# Substitutions in a nanobody directed at a Listeria MmcQ/YjbR protein

Target, an MmcQ/YjbR family DNA-binding protein from Listeria: MNYEQTLQEKVALCLTLQGAKETFPFDNKMHALTIGGKIFALIHMYHGDLFVSVKCQPEKIDQLRDEYQSIIPGYHLNKKHWITLVINEKYDVEPKIEMALIQNSYQLIFDKLPKKAQYTVKFSTND

Starting binder, a 125-residue nanobody: QVQLVESGGGSVQAGGSLRLSCAASGSISNFVLVGWFRQAPGKEREGVAALLRGSGTKYYADSVKGRFTVSLDNAKNTVYLQMNSLKPEDTALYYCAAYRKRRTGGEVTRGVLYWGQGTQVTVSA

Structure prediction before any mutation:
Amino acid sequence: MNYEQTLQEKVALCLTLQGAKETFPFDNKMHALTIGGKIFALIHMYHGDLFVSVKCQPEKIDQLRDEYQSIIPGYHLNKKHWITLVINEKYDVEPKIEMALIQNSYQLIFDKLPKKAQYTVKFSTND
Amino acid sequence: QVQLVESGGGSVQAGGSLRLSCAASGSISNFVLVGWFRQAPGKEREGVAALLRGSGTKYYADSVKGRFTVSLDNAKNTVYLQMNSLKPEDTALYYCAAYRKRRTGGEVTRGVLYWGQGTQVTVSA
């Protein structure tokens, strides 16, 4: 697996979402994907694995972790509301499910934005 | 800066076919993702198809799976969307999108997402 290529692919997928921006709040290796200044995905390498952390409804986390070996509680984030996709040679999450989890996180973050910020995100340019 | 220009839209009867083209104004060698999105009046923009250049992985919305095919011609710097078995619900403004790696002093640090202006597809019953 080419981890740098895979990292850039996950960043690219996130950036297709309306108003999404890539930021580096900690260092140049930790890619924070934001809307309205709030993180909906955090993407970085950790001990040889690619970590993609996204927000999830607390009531769904146990089922996801039971179904997918590659899904663990959120690293560096509130474990009651975040999950981490551990991407390596044993990664077991299908692309469609992965994208749905990213989109779900986006929506959860968007829904909690102040209405003015929601408007800005909806009508921002994509450059 | 890269510019994306869509073409190939138009009006067609249900069951017909169209091929959309998206020409890039520069080299696409650093593109990570190329894809197609659409927006119908009064609806949110939705992803239709995407291609990840490195892995070759293709994504399709459930509503178009089996009918639409995304492809890339590297020699022409052009992304295609072949649309077969078109339905009235496929009527929308179709946008091309591309994610490109950015170089800063020869280092790849962050990318840029580009959007085209859109091309209209209208499918009549």
């Amino acid at each position: 697996m080419n981890y740098e290529q895979t990292l850039q692919e996950k960043v690219a997928l996130c950036l297709t979402l309306q108003g999404a921006k890539e930021t580096f709040p900690f260092d140049n290796k930790m890619h924070a994907l934001t809307i309205g200044g709030k993180i909906f995905a955090l993407i970085h390498m950790y001990h040889g694995d690619l970590f993609v952390s996204v927000k999830c409804q607390p009531e769904k986390i146990d089922q996801l972790r039971d179904e997918y070996q590659s899904i663990i509680p959120g690293y560096h984030l509130n474990k009651k509301h975040w999950i981490t996709l551990v991407i390596n040679e044993k990664y077991d999450v299908e692309p469609k499910i992965e994208m749905a989890l990213i989109q779900n996180s986006y929506q959860l973050i968007f829904d909690k934005l102040p209405k003015k910020a929601q408007y800005t995100v909806k009508f921002s340019t994509n450059d | 800066q890269v510019q994306l220009v869509e073409s190939g839209g138009g009006s067609v009867q249900a069951g017909g076919s169209l091929r959309l083209s998206c020409a890039a104004s520069g080299s696409i060698s650093n593109f990570v993702l190329v894809g197609w999105f659409r927006q119908a009046p009064g609806k949110e923009r939705e992803g239709v198809a995407a291609l990840l250049r490195g892995s070759g992985t293709k994504y399709y919305a459930d509503s178009v799976k089996g009918r639409f095919t995304v492809s890339l011609d590297n020699a022409k710097n052009t992304v295609y969307l072949q649309m077969n078995s078109l339905k009235p619900e496929d009527t929308a403004l179709y946008y091309c999108a591309a994610y490109r790696k950015r170089r800063t002093g020869g280092e790849v640090t962050r990318g840029v997402l580009y959007w085209g202006q859109g091309t209209q597809v209208t499918v009549s019953a």

The site comprises the target's helical stretch from Gln5 to Thr16, a loop and helix from Tyr91 to Met99, and outlying residues such as Glu22 and Asp127. Numbering is sequential along each chain and follows no antibody scheme. All structures and binding outcomes here are computed, and none is measured. Each variant is made from, and compared with, the best design so far, termed the incumbent.

## 1. Val32Asn and Tyr59Ile

The Val32Asn/Tyr59Ile variant shows reduced predicted binding. These substitutions lie in the binder's CDR1 and CDR2 loops, respectively. Neither this variant nor the starting design can be placed reliably on the target, so contacts cannot explain the loss.

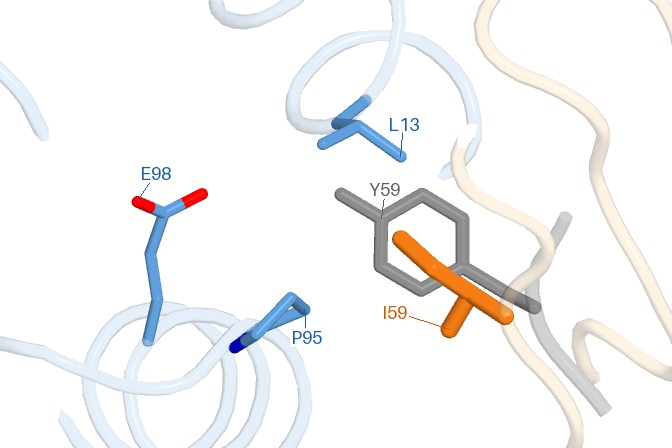
Tyr59Ile with target Leu13, Pro95 and Glu98, showing the old side chain in gray, the new in orange and target residues in blue. Throughout, dashed lines are the polar contacts of just the one model drawn; the description keeps to bonds found in a majority of the models.

## 2. Gly105Pro

In silico, Gly105Pro should raise affinity, and this variant becomes the incumbent. The binder now adopts a credible pose, although the new CDR3 proline makes no lasting target contact. Proline restricts the backbone, so it may help by limiting the loop's conformations.

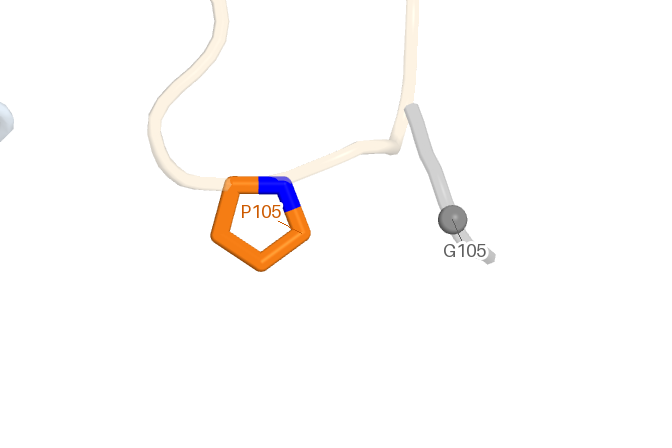
Gly105Pro, with the old binder laid onto the new pose.

## 3. Gly106Lys

With Gly106Lys, predicted affinity holds. Neither residue at this CDR3 position engages the target consistently, which may explain the indifference. A tie leaves the incumbent in place.

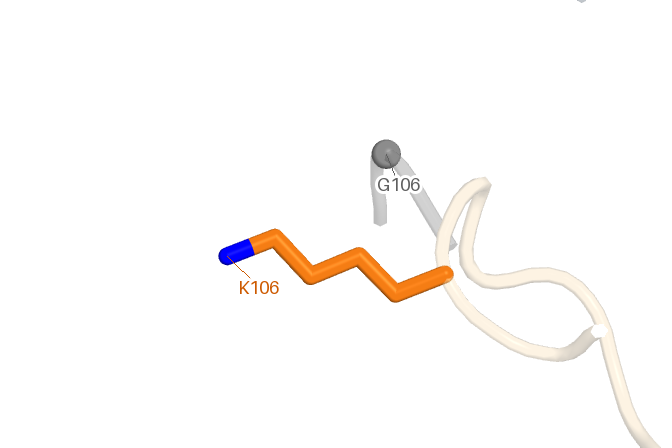
Gly106Lys, with the old binder superimposed on the new pose.

## 4. Arg110Gly

Arg110Gly is expected to leave the binder holding the target just as tightly. The CDR3 arginine only grazes target Glu22, and glycine brushes Glu22 and Phe24, so there appears to be little to lose.

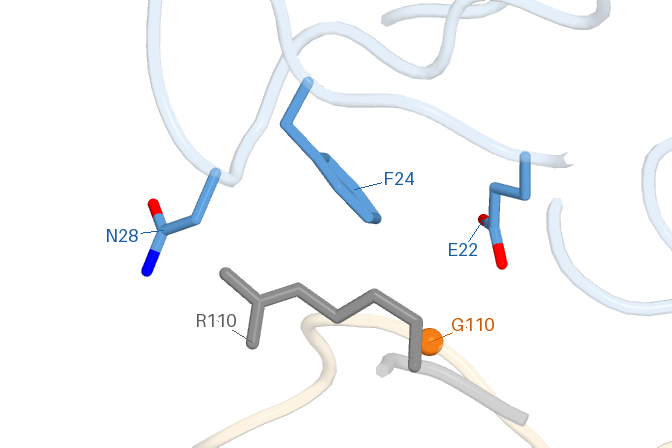
Arg110Gly with target Glu22, Phe24 and Asn28.

## 5. Leu33Met, Thr57Met and Arg110Ser

Against the incumbent, the Leu33Met/Thr57Met/Arg110Ser variant loses heavily on predicted affinity. Beforehand, Leu33 in CDR1 rests against target Ala12, Leu13 and Thr16, and Thr57 in CDR2 against target Pro95. Afterwards, no reliable pose remains. Since position 110 tolerates glycine, the methionines are the likelier causes, but neither is isolated.

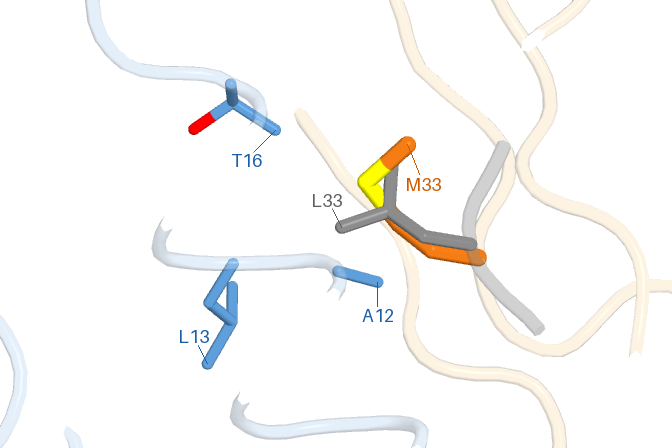
Leu33Met with target Ala12, Leu13 and Thr16.

## 6. Tyr59Val

For the Tyr59Val variant, we would expect weaker binding than the incumbent's. The tyrosine covers a hydrophobic patch formed by target Leu13, Pro95 and Met99. Valine is probably too short to span it, and the binder's placement becomes uncertain.

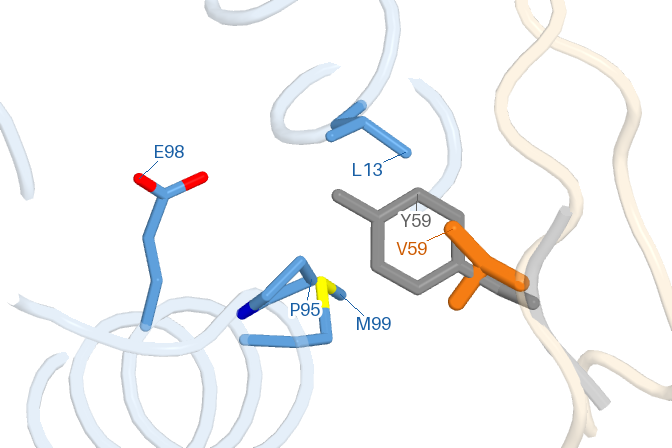
Tyr59Val with target Leu13, Pro95, Glu98 and Met99.

## 7. Val32Leu and Leu52Ile

The Val32Leu/Leu52Ile variant shows reduced modelled binding. In the incumbent, Val32 lies against target Gln8 and Glu9, and Leu52 in CDR2 against target Glu9 and Leu13. Both substitutions preserve hydrophobicity, yet the pose is no longer well defined, suggesting that shape matters at one or both positions.

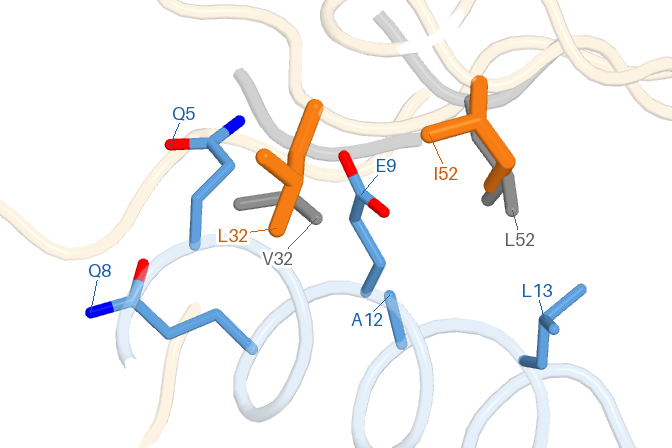
Val32Leu and Leu52Ile with target Gln5, Gln8, Glu9, Ala12 and Leu13.

## 8. Leu52Tyr

In silico, Leu52Tyr should lower affinity sharply. Leucine's contacts with target Glu9 and Leu13 give way to an unreliable pose. An aromatic ring may be too bulky to fit between CDR2 and the target helix.

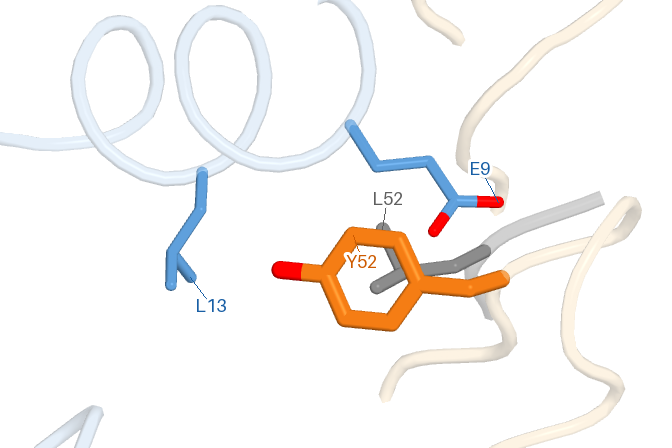
Leu52Tyr with target Glu9 and Leu13.

## 9. Leu52Gly

As a result of Leu52Gly, predicted affinity increases greatly, and the substitution is carried forward. Glycine itself scarcely reaches target Glu9, but the neighbouring backbone gains hydrogen bonds, from Arg53 to target Glu9 and from Gly54 to the backbone of target Asn2. Binder Val32 gains contact with target Gln5, while binder Leu33 leaves target Thr16. A potentially repulsive approach between binder Lys65 and target Lys96 also disappears. Removing the side chain plausibly lets CDR2 settle closer to the helix, consistent with tyrosine's poor showing.

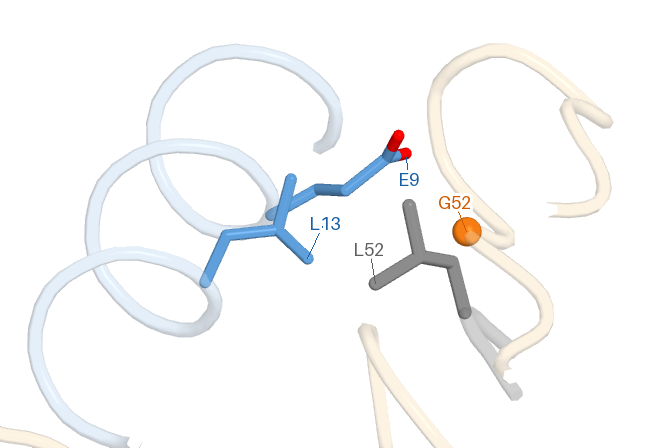
Leu52Gly with target Glu9 and Leu13.

## 10. Leu33Trp

Leu33Trp is predicted to leave the binder attached far less tightly. Leucine contacts target Ala12 and Leu13, whereas tryptophan meets Glu9, Ala12 and Thr16. Binder Tyr99 gains contact with target Gln8, but binder Tyr59 loses its hydrogen bond to target Glu9. The large ring probably disturbs the fit along the helix.

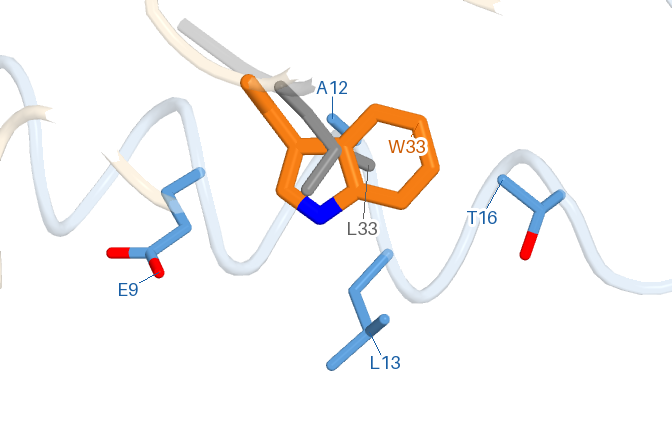
Leu33Trp with target Glu9, Ala12, Leu13 and Thr16.

## 11. Arg53Ser

Against the incumbent, the Arg53Ser variant loses substantially on computed affinity. The backbone hydrogen bond to target Glu9 disappears, as do those from binder Gly54 to target Asn2 and Thr6, and binder Val32 parts from target Gln5. Serine has the same backbone groups, so arginine may act indirectly by supporting the shape of CDR2.

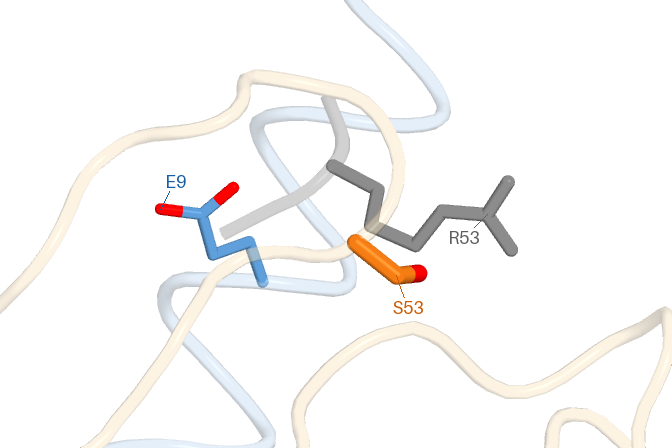
Arg53Ser with target Glu9.

## 12. Thr57Arg and Lys101Leu

For the Thr57Arg/Lys101Leu variant, we would expect stronger binding, and it becomes the incumbent. Where threonine meets only target Pro95, arginine lies along Tyr91, Glu94 and Pro95, hydrogen-bonds to the backbone of Val93 and Glu94, and forms a salt bridge with Glu98. Its long, cationic side chain suits this acidic region, despite the nearby target Lys10.

In CDR3, Leu101 retains lysine's contact with target Gln8, the Thr109 backbone gains a hydrogen bond to that glutamine, and Arg110 pairs with target Glu22. Binder Tyr59 exchanges target Met99 for Glu98, and binder Arg53 loses its bond to target Glu9. The contacts point towards Arg57, but neither substitution is tested alone.

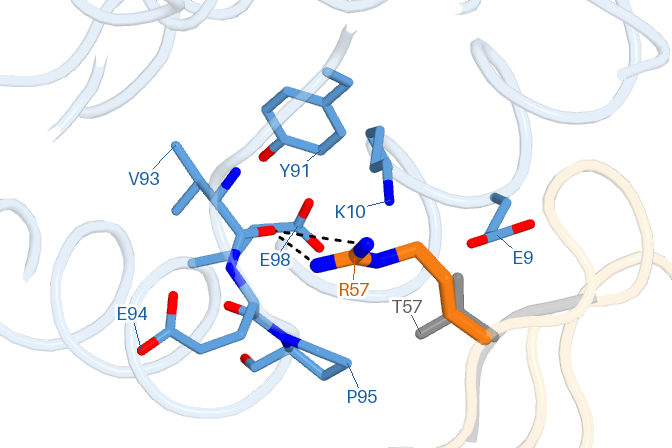
Thr57Arg with target Lys10, Tyr91, Val93, Glu94, Pro95 and Glu98.

## 13. Val112Lys

The Val112Lys variant shows unchanged predicted binding and is set aside. Neither side chain at this CDR3 position stays in touch with the target. Neighbouring Leu113 loses contact with target Leu15 at no evident cost.

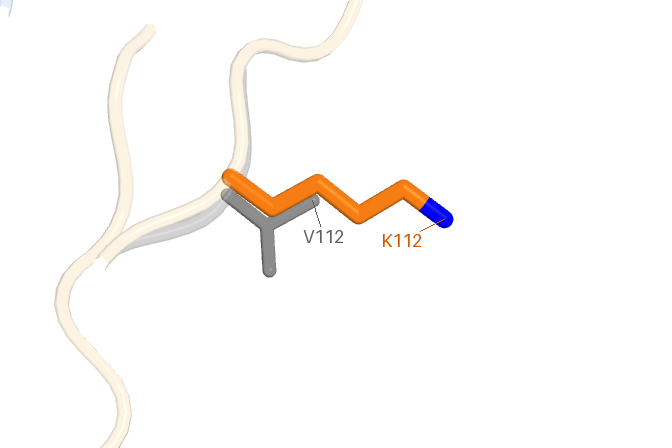
Val112Lys, with no target residue close enough to draw.

## 14. Lys58Thr and Val112Lys

In silico, Lys58Thr with Val112Lys should not alter affinity, so the incumbent stands. Position 58 in CDR2 only skims target Pro95 with either residue, and position 112 remains disengaged.

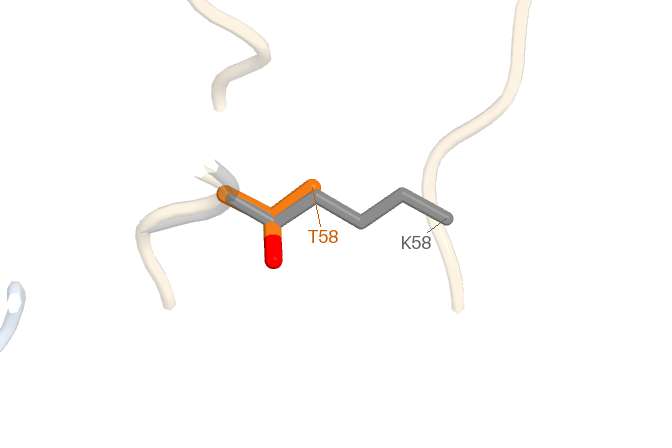
Lys58Thr, with no target residue near enough to show.

## 15. Val108Pro

With Val108Pro, modelled affinity holds, and valine stays. Either residue at this CDR3 position sits against target Phe24 and Asn28, so the two compact, nonpolar side chains appear interchangeable.

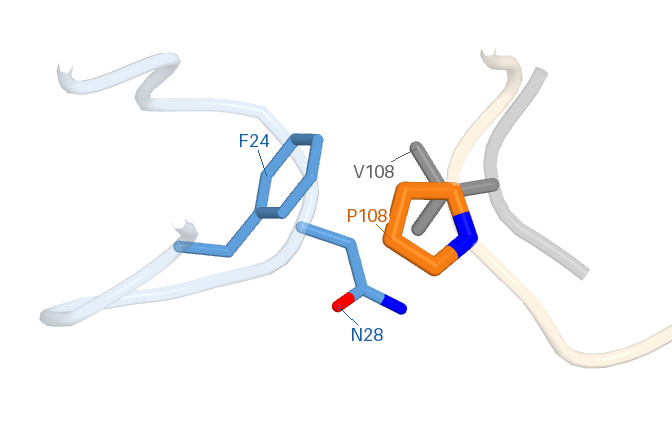
Val108Pro with target Phe24 and Asn28.

## 16. Gly54Ser, Val112Lys and Leu113Pro

Together, Gly54Ser, Val112Lys and Leu113Pro are predicted to tighten binding, and all are carried forward. Gly54 hydrogen-bonds through its backbone to target Asn2, Thr6 and Glu9. Serine gives up Asn2 but keeps Glu9, rests against Gln5, and offers its hydroxyl to the backbone and side chain of Thr6. Binder Lys112 now reaches target Asp127, while Pro113 forfeits leucine's contacts with target Leu15 and Thr16.

Elsewhere in the binder, Val32 trades target Gln5 for Glu9, Arg53 recovers its backbone bond to that glutamate, and Tyr99 meets target Thr16. Binder Ser55 and Asp62 release target Thr6 and Lys96, respectively. Val112Lys alone is neutral, so the gain probably needs at least one of its partners, but the credit cannot be divided.

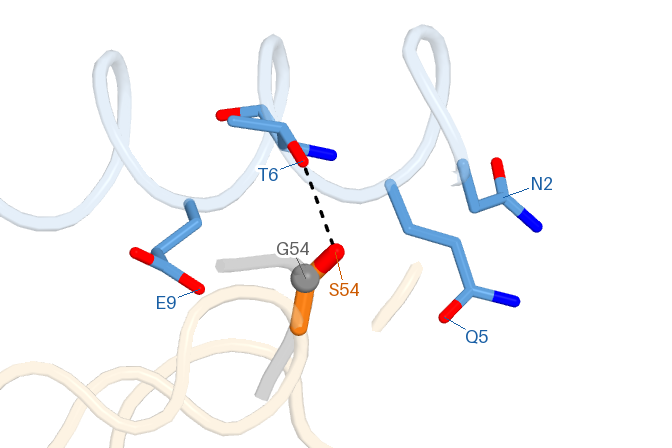
Gly54Ser with target Asn2, Gln5, Thr6 and Glu9.

## 17. Val32Arg

Against the incumbent, the Val32Arg variant loses markedly on predicted affinity. Arginine keeps valine's contacts with target Gln8 and Glu9 and adds Gln5. However, binder Leu101 loses its own contact with Gln5, and binder Arg102 its salt bridge to target Glu22. The longer side chain may crowd CDR3.

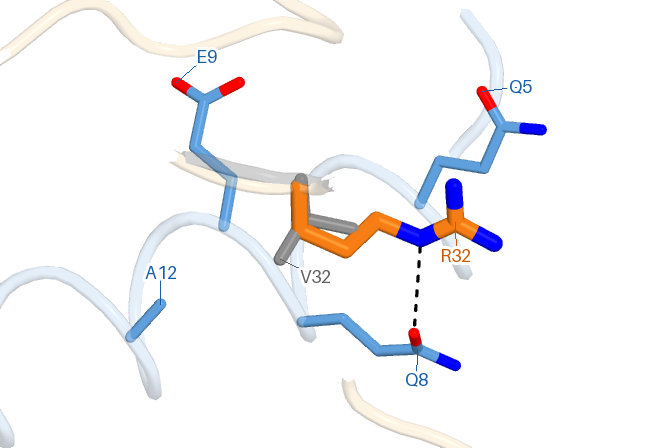
Val32Arg with target Gln5, Gln8, Glu9 and Ala12.

## 18. Arg102Asn

For the Arg102Asn variant, we would expect binding on par with that of the incumbent, which is retained. Asparagine preserves the backbone hydrogen bond to target Gln8 but loses the salt bridge to Glu22, and binder Glu44 loses its bridge to target Lys122. These ion pairs seem dispensable, so losing the Glu22 bridge is unlikely by itself to explain the Val32Arg result.

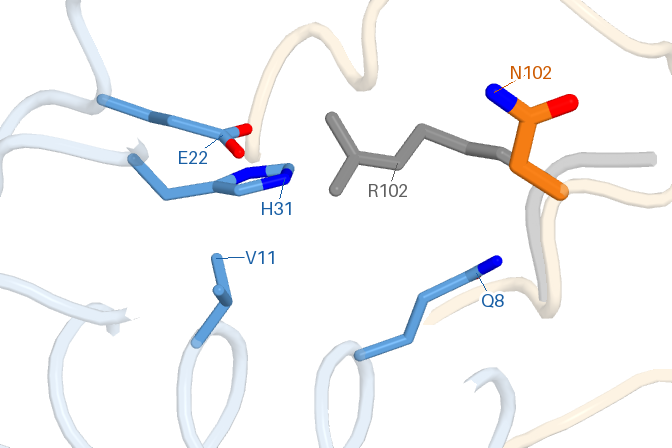
Arg102Asn with target Gln8, Val11, Glu22 and His31.

## The resulting design and the target's preferences

The best design is variant 16, which carries Leu52Gly, Gly54Ser, Thr57Arg, Lys101Leu, Gly105Pro, Val112Lys and Leu113Pro. Its interface is confidently modelled, and its predicted binding is far better than the starting design's.

Final sequence: QVQLVESGGGSVQAGGSLRLSCAASGSISNFVLVGWFRQAPGKEREGVAALGRSSGRKYYADSVKGRFTVSLDNAKNTVYLQMNSLKPEDTALYYCAAYRLRRTPGEVTRGKPYWGQGTQVTVSA

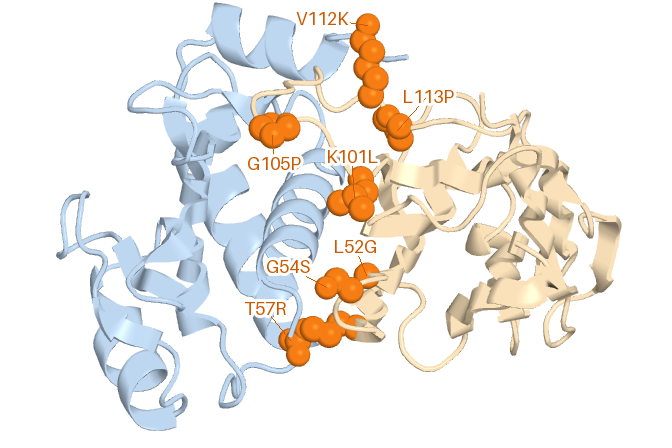
The final complex, with the target pale blue, the binder pale orange and side chains that differ from the start as orange spheres.

The predictions favor a binder whose CDR2 lies close against the target helix around Thr6 and Glu9. This calls for glycine at position 52, arginine at 53, and small residues able to hydrogen-bond at 54 and 55. Binder Tyr59 supplies a ring for target Leu13 and Pro95 and a hydroxyl for Lys10 and Glu98. Binder Arg57 complements the acidic region around target Glu94 and Glu98, although, like binder Ser54, it is supported only in combination.

In CDR1, the predictions favor modest aliphatic side chains, with Val32 against target Gln8 and Glu9 and Leu33 against target Ala12. In CDR3, Pro105 appears to help indirectly, while Tyr99, never varied, covers target Ala12, Leu15 and Thr16. Binder positions 58, 102, 106, 108, 110 and 112 tolerate at least some change. The changes to avoid are added bulk at positions 32, 33 and 52 and shortened side chains at 53 and 59.